# Fitting a nanobody to the charged surface of an SH3 domain-binding glutamic acid-rich-like protein

A surface rich in lysines and carboxylates poses a difficult recognition problem. Its charged groups are well solvated, and a binder must compensate for the water it displaces while also fitting the nonpolar groups between them. The target here, the SH3 domain-binding glutamic acid-rich-like protein from Chrysomelidae, presented such a mixture across strands, helices and loops.

Target sequence, possibly one domain of the protein: MVIEVYISLICGNTEIKSRQQRILSILDSKSIKYKIVDISGENNEESKRFMHENATEKGGTMSDPDPKFPLPPQFFNDGSYCGDYNSFDEANELGELKKFLRIEDKAFVEMETGMANKEIEVE

Starting nanobody (VHH): EVQLLESGGGEVQPGGSLRLSCAASGFTIVGFDLSWYRQAPGKQREWVSTIVSSGNTYYAESVKGRFTISRDNAKNTLYLQMSSLRAEDTAVYYCAREDYIYYGGRPSLEVVWGQGTLVTVKP

Here is the predicted structure of the unmutated complex.
Amino acid sequence: MVIEVYISLICGNTEIKSRQQRILSILDSKSIKYKIVDISGENNEESKRFMHENATEKGGTMSDPDPKFPLPPQFFNDGSYCGDYNSFDEANELGELKKFLRIEDKAFVEMETGMANKEIEVE
Amino acid sequence: EVQLLESGGGEVQPGGSLRLSCAASGFTIVGFDLSWYRQAPGKQREWVSTIVSSGNTYYAESVKGRFTISRDNAKNTLYLQMSSLRAEDTAVYYCAREDYIYYGGRPSLEVVWGQGTLVTVKP
């Protein structure tokens, strides 16, 4: 399992730069393994296209609240979409970041979908 | 579980062609760097070719112009098209996922290996 963080290393937008720095700092502080996927530059067209085609949340900013294409940062887990900066930020504030990134104890997830005993222990 | 499974090896005559496949499971190959390596009997494993997450390709000097690396993202499969094969190309060929993974702010190279497929070029 690898968290893929799509970012633009070459970026003129201060808000996006700040978002990208913040999410990486948070991932590092929480000891979450991740890979950086850069979408900037001429040699990253396939990664940029993948993010644009597969990120369903746009990540609007103050200067561009309804962008035509999804803005970085965008989060994937082994190629499956997790969400944008706004969803990451909300999940982090609620203490649900691992759930947002789908970093779960697979044994508990499998128990919950198949077994009622899980509810008794949680409640 | 992340797995890589090579296939397509066999015996060929000098000057012949083979196409190797590497089926990936447990992750989506988009966003990862993927490589082919080979190991002849009694020799160290050597790098052959890489396709990086952006889609750019790189080749060892010994195979330039004869081998072509590619991928099919829909089939989650990496390929190596080999042509103009020579006796010195005889080896077990391995596919590999090679990526820098961040953990606590430190990058490390992580490699996942396939089990290999034998290519024999008859003298």

Residues are numbered sequentially along each chain, without an antibody numbering scheme. All structures, and all gains, losses and neutral effects, were computational estimates rather than measurements. Each mutant was made from, and compared with, the best design so far, called the template. The first template could not be placed on the target with confidence.

## 1. S53G

Under the S53G mutation, the predicted interaction with the target was essentially unaffected. Removing this CDR2 hydroxymethyl group left the binding mode as uncertain as before, so no contacts could be compared. The template kept Ser53.

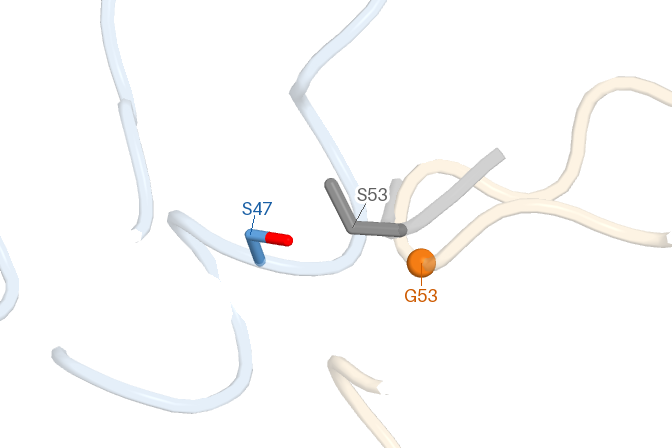
S53G near target Ser47, with the old side chain in gray, the new one in orange and target residues in blue. The close-ups each come from a single predicted structure, whose polar contacts are dashed; some don't hold up in repeat predictions, and the text doesn't count them.

## 2. G31P

Introduced into CDR1, G31P was an improvement for predicted binding. The binder now adopted a defined pose, in which the backbone of its Pro31 accepted a hydrogen bond from target Lys35. Glycine has the same carbonyl, so the benefit probably came from the proline ring restricting the loop's conformations. The mutant became the template.

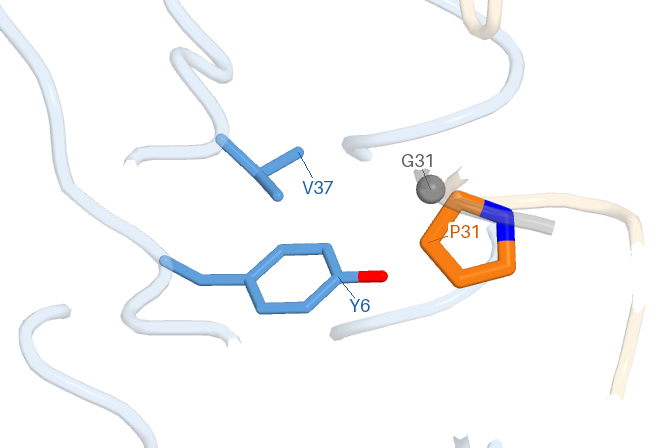
G31P with target Tyr6 and Val37.

## 3. D33W

Once D33W was introduced, the modelled interaction weakened. Asp33 of CDR1 had only grazed target Lys35, and tryptophan found no lasting partner. Elsewhere, binder Asp99 gained packing against target Lys35, but binder Val30 left target Phe50 and binder Arg97 lost its salt bridge to target Asp78. The bulky indole may have shifted the neighbouring loops. Asp33 was retained.

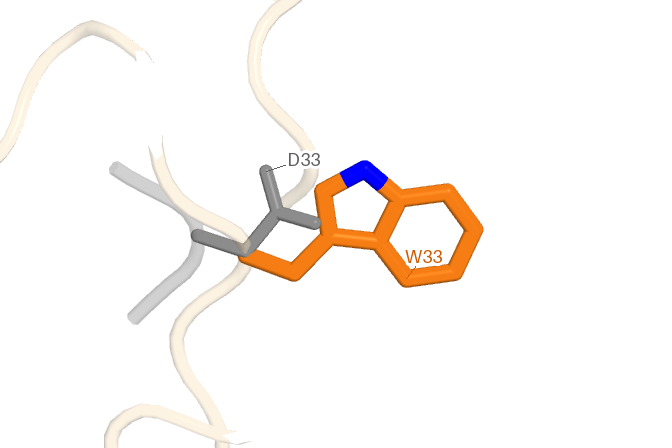
D33W, with no target residue close enough to be drawn.

## 4. G105Y

Computed scoring placed G105Y far below the template. The backbone of CDR3 Gly105 had formed a hydrogen bond to target Asp28, whereas the mutant had no reliable pose. Glycine permits close approach and unusual backbone angles, either of which a tyrosine could have prevented. The mutation was discarded.

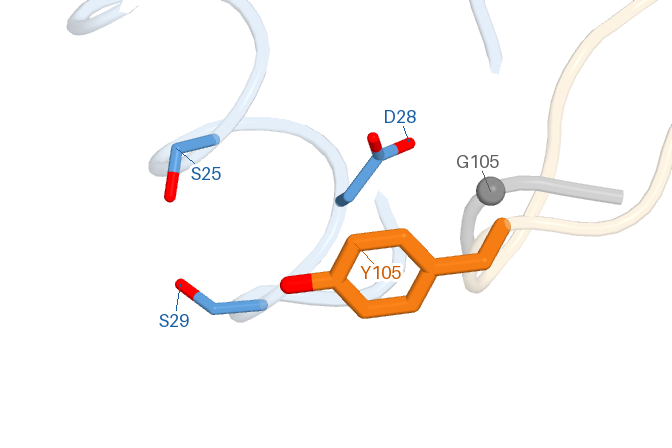
G105Y with target Ser25, Asp28 and Ser29.

## 5. Y103S

With Y103S, interaction with the target was predicted to be disfavoured. Tyr103 of CDR3 had rested against target Ser31 and Lys33, and without it the binder's placement became uncertain. An aromatic ring can cover the methylene groups of a lysine, which serine was presumably too small to do. The template was unchanged.

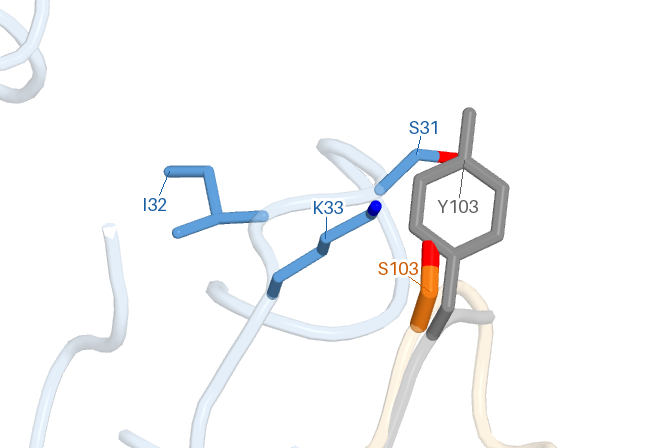
Y103S with target Ser31, Ile32 and Lys33.

## 6. P31W, D99Y, Y102W and G105R

Introduced together, P31W, D99Y, Y102W and G105R were a large setback for predicted binding. In the template, binder Pro31 and Asp99 had held target Lys35 through a backbone hydrogen bond and a salt bridge, respectively. Binder Tyr102 had paired its backbone with that of target Tyr34 and packed against target Tyr34 and Ile36, while binder Gly105 bonded to target Asp28.

No dependable pose remained. Each replacement added bulk at an existing contact, and one removed a complementary charge, but the loss could not be apportioned among them. None was kept.

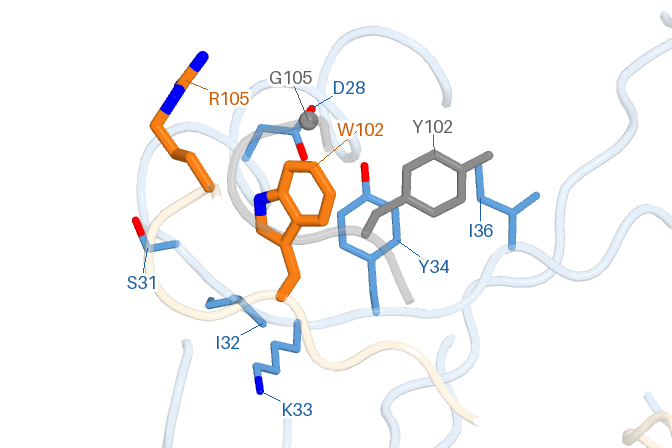
Y102W and G105R, with the mutant laid onto the template's pose, beside target Asp28, Ser31, Ile32, Lys33, Tyr34 and Ile36.

## 7. R97L

Once R97L was introduced, the computed interaction weakened sharply. Arg97, at the base of CDR3, had formed a salt bridge with target Asp78. Leucine offered neither the charge nor the reach, and the mutant could not be positioned reliably. Loss of the ion pair was a plausible cause, although arginine may also have supported the loop's shape. Arg97 stayed.

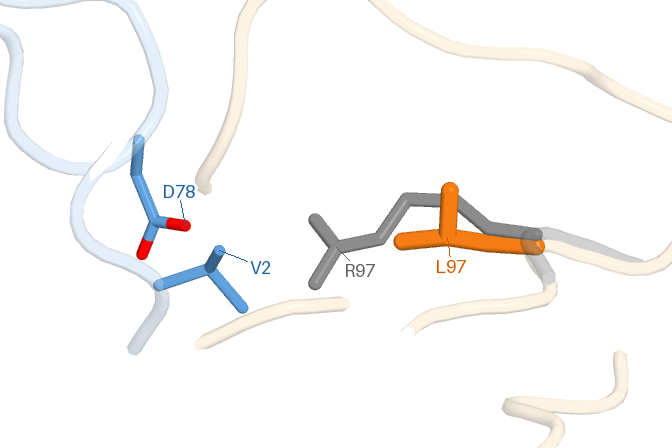
R97L, with the mutant laid onto the template's pose, beside target Val2 and Asp78.

## 8. S54G

The prediction placed S54G above the template. Ser54 of CDR2 had lain against target Asn43 and hydrogen-bonded to its backbone. Glycine instead made a backbone-to-backbone hydrogen bond with target Glu46, suggesting that removal of the side chain let the loop approach the helix. The mutation joined G31P in the template.

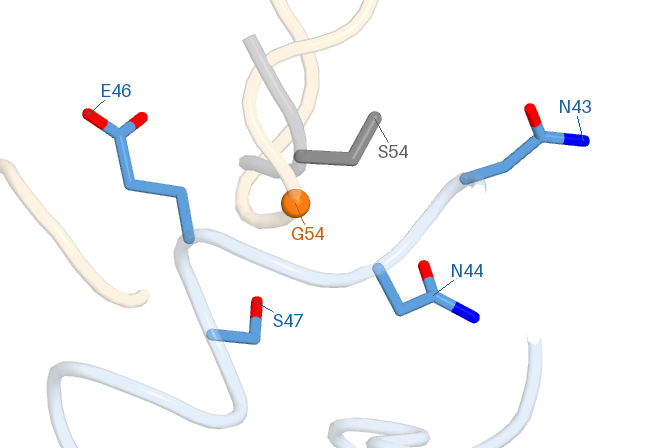
S54G with target Asn43, Asn44, Glu46 and Ser47.

## 9. Y103W

Under Y103W, the modelled interaction was disfavoured. Tryptophan preserved the packing against target Ser31 and Lys33 and added a hydrogen bond to the backbone of that serine. The bond from binder Pro31 to target Lys35, absent in this template, also returned. These contacts did not explain the decline, and the binder kept Tyr103.

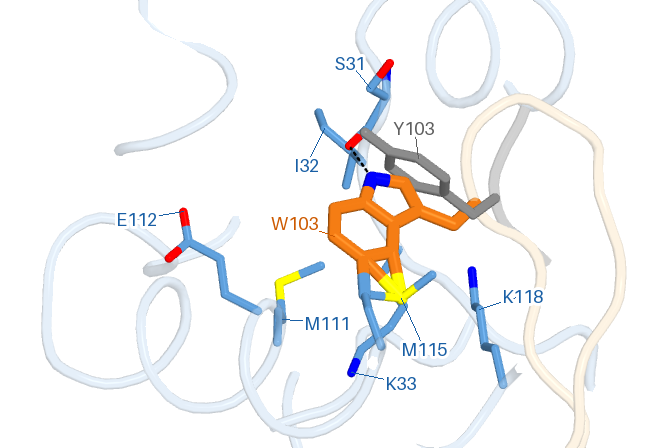
Y103W, with the template laid onto the mutant's pose, beside target Ser31, Ile32, Lys33, Met111, Glu112, Met115 and Lys118.

## 10. S53Q, G55K, N56T and I101D

The combination of S53Q, G55K, N56T and I101D was a major setback for expected binding. In CDR2, Ser53 had hydrogen-bonded to target Ser47, Gly55 had brushed target Glu46, and Asn56 had bonded to and packed against target Asn43. In CDR3, Ile101 had contacted target Val2 and Lys33.

The mutant had no well-defined binding mode and was set aside. A carboxylate in place of isoleucine may have been costly to desolvate, but disruption of the CDR2 hydrogen bonds could equally have contributed.

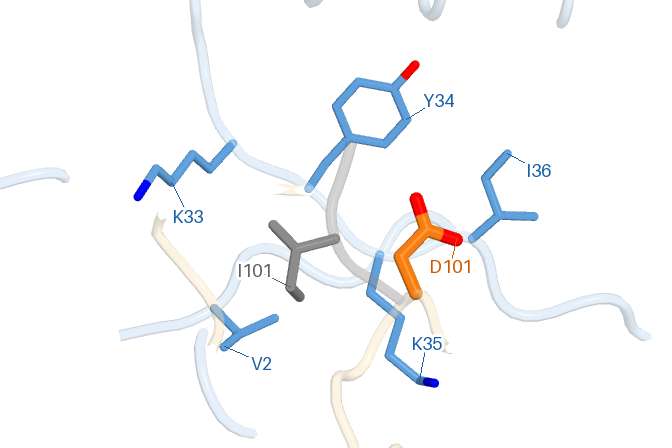
I101D, with the mutant laid onto the template's pose, beside target Val2, Lys33, Tyr34, Lys35 and Ile36.

## 11. Y102V

Once Y102V was introduced, the predicted interaction weakened greatly. Valine kept both the backbone pairing and the packing with target Tyr34, but no longer reached target Ile36. Binder Phe32 also moved from target Lys35 to target Asp78, binder Asp99 gained contact with target Val2, and binder Pro31 regained its bond to target Lys35. Backbone pairing alone therefore seemed insufficient, and the aromatic ring probably helped to seat CDR3 across the strand. Tyr102 was retained.

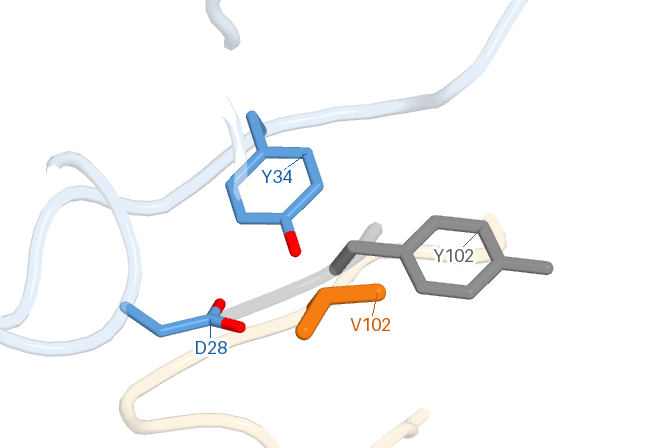
Y102V, with the template laid onto the mutant's pose, beside target Asp28 and Tyr34.

## 12. G54N

Computed scoring put G54N below the template. The new asparagine packed against target Asn43 and Asn44 and hydrogen-bonded to the latter, but the backbone bond to target Glu46 was lost. Like serine before it, a polar side chain engaged the target loop yet fared worse than glycine, which suggested that small size or backbone freedom mattered more here. The template kept Gly54.

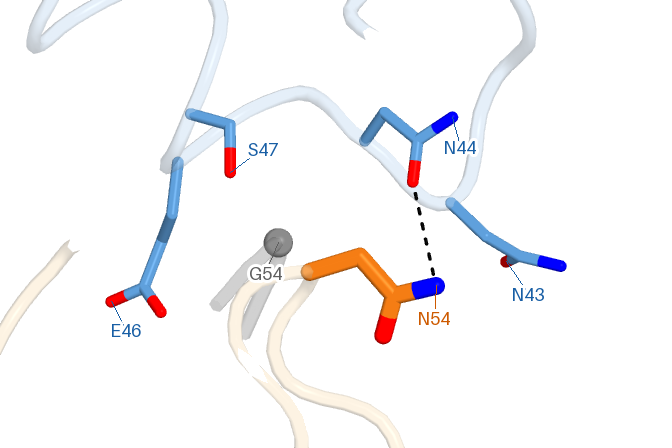
G54N with target Asn43, Asn44, Glu46 and Ser47.

## 13. F32Y

With F32Y, interaction with the target was predicted to be strongly favoured. Phe32 of CDR1 had packed against target Val2, Glu4 and Lys35. Tyrosine kept the last two contacts and added a hydrogen bond to Glu4. Its hydroxyl plausibly gave that carboxylate a partner where phenylalanine had merely screened it from water.

Binder Pro31 also recovered its bond to target Lys35 and gained packing against target Val37, while binder Arg71 lost a salt bridge to target Glu46. This mutant became the template.

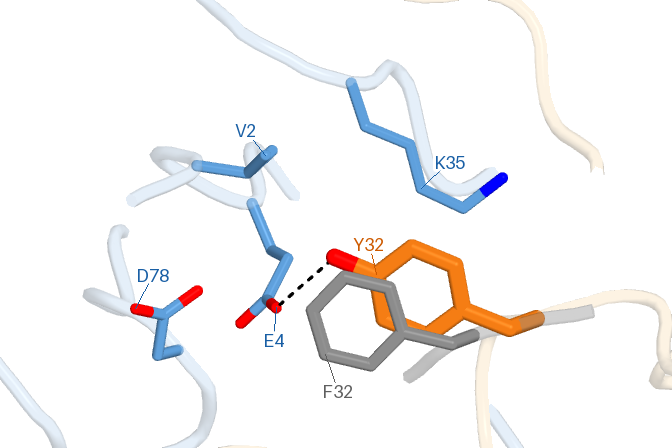
F32Y with target Val2, Glu4, Lys35 and Asp78.

## 14. V30I, P31G, G54S and E98N

Introduced as a set, V30I, P31G, G54S and E98N were a large setback for modelled binding. Binder Ile30 still touched target Phe50 but exchanged target Glu46 for Ser47. Binder Gly31 kept the backbone bond to target Lys35 but lost proline's packing against that lysine and target Val37. Binder Ser54 lay against target Asn43, which Gly54 by now had only skimmed, and binder position 98 had no persistent contact in either form.

The set reversed two earlier gains, a likely though unisolated cause of the decline. It was not carried forward.

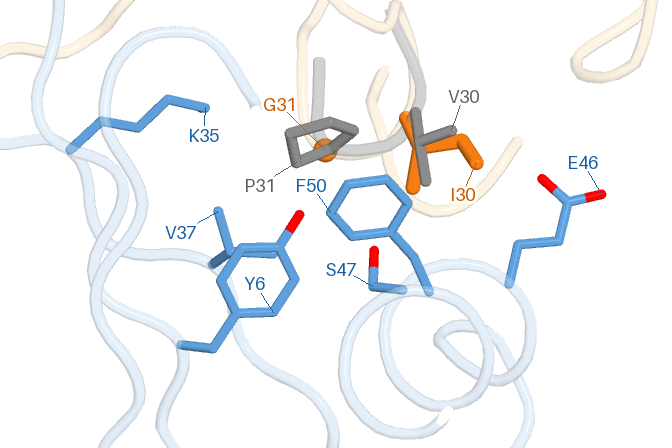
P31G and V30I with target Tyr6, Lys35, Val37, Glu46, Ser47 and Phe50.

## 15. V52T, Y100L, I101V and L109P

Once V52T, Y100L, I101V and L109P were introduced, the predicted interaction strengthened. Binder positions 52 and 109 made no lasting target contact before or after. Binder Tyr100 had grazed target Tyr34 and Lys35, and leucine grazed only the lysine. Binder Val101 kept isoleucine's contact with target Lys33 but lost target Val2.

The contacts did not account for the gain. Altered loop conformation was a possible cause, but no single mutation could be credited. All four were kept.

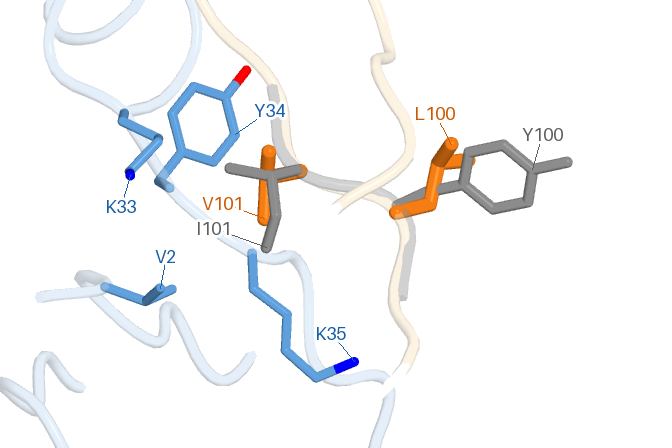
I101V and Y100L with target Val2, Lys33, Tyr34 and Lys35.

## The resulting interface

The last mutant was the best design overall. It carried G31P, F32Y, V52T, S54G, Y100L, I101V and L109P, had a confidently modelled interface, and ranked far above the starting nanobody in predicted binding.

Final sequence: EVQLLESGGGEVQPGGSLRLSCAASGFTIVPYDLSWYRQAPGKQREWVSTITSGGNTYYAESVKGRFTISRDNAKNTLYLQMSSLRAEDTAVYYCAREDLVYYGGRPSPEVVWGQGTLVTVKP

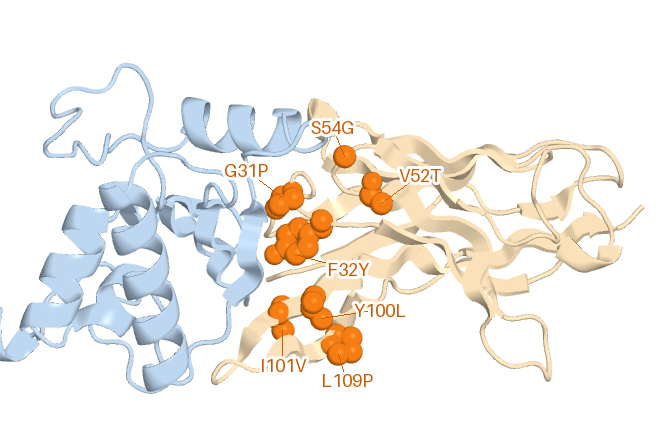
The whole final complex, with the target in pale blue, the binder in pale orange and the side chains that differ from the start as orange spheres.

The predictions favoured a binder that engaged the target segment from Lys33 to Val37 with both CDR1 and CDR3. In CDR1, they preferred a rigid proline at position 31, against target Lys35 and Val37, and a hydrogen-bonding aromatic at position 32, against target Glu4. Binder Thr28 and Val30 covered target Phe50, and binder Phe27 lay against target Asp78.

In CDR3, they favoured tyrosine at position 102, spanning target Tyr34 and Ile36, tyrosine at 103 over either serine or tryptophan, and glycine at 105 beside target Asp28. Binder Asp99 and Glu110 paired with target Lys35 and Lys33, respectively, and the aliphatic residue at binder position 101 also packed against Lys33. Arginine was preferred to leucine at binder position 97, and glycine to serine or asparagine at 54, although neither was among the final contacts.

The changes to avoid, by these predictions, were large aromatics at binder positions 33 and 105, removal of the ring at 102 or 103, and replacement of several hydrogen-bonded residues at once.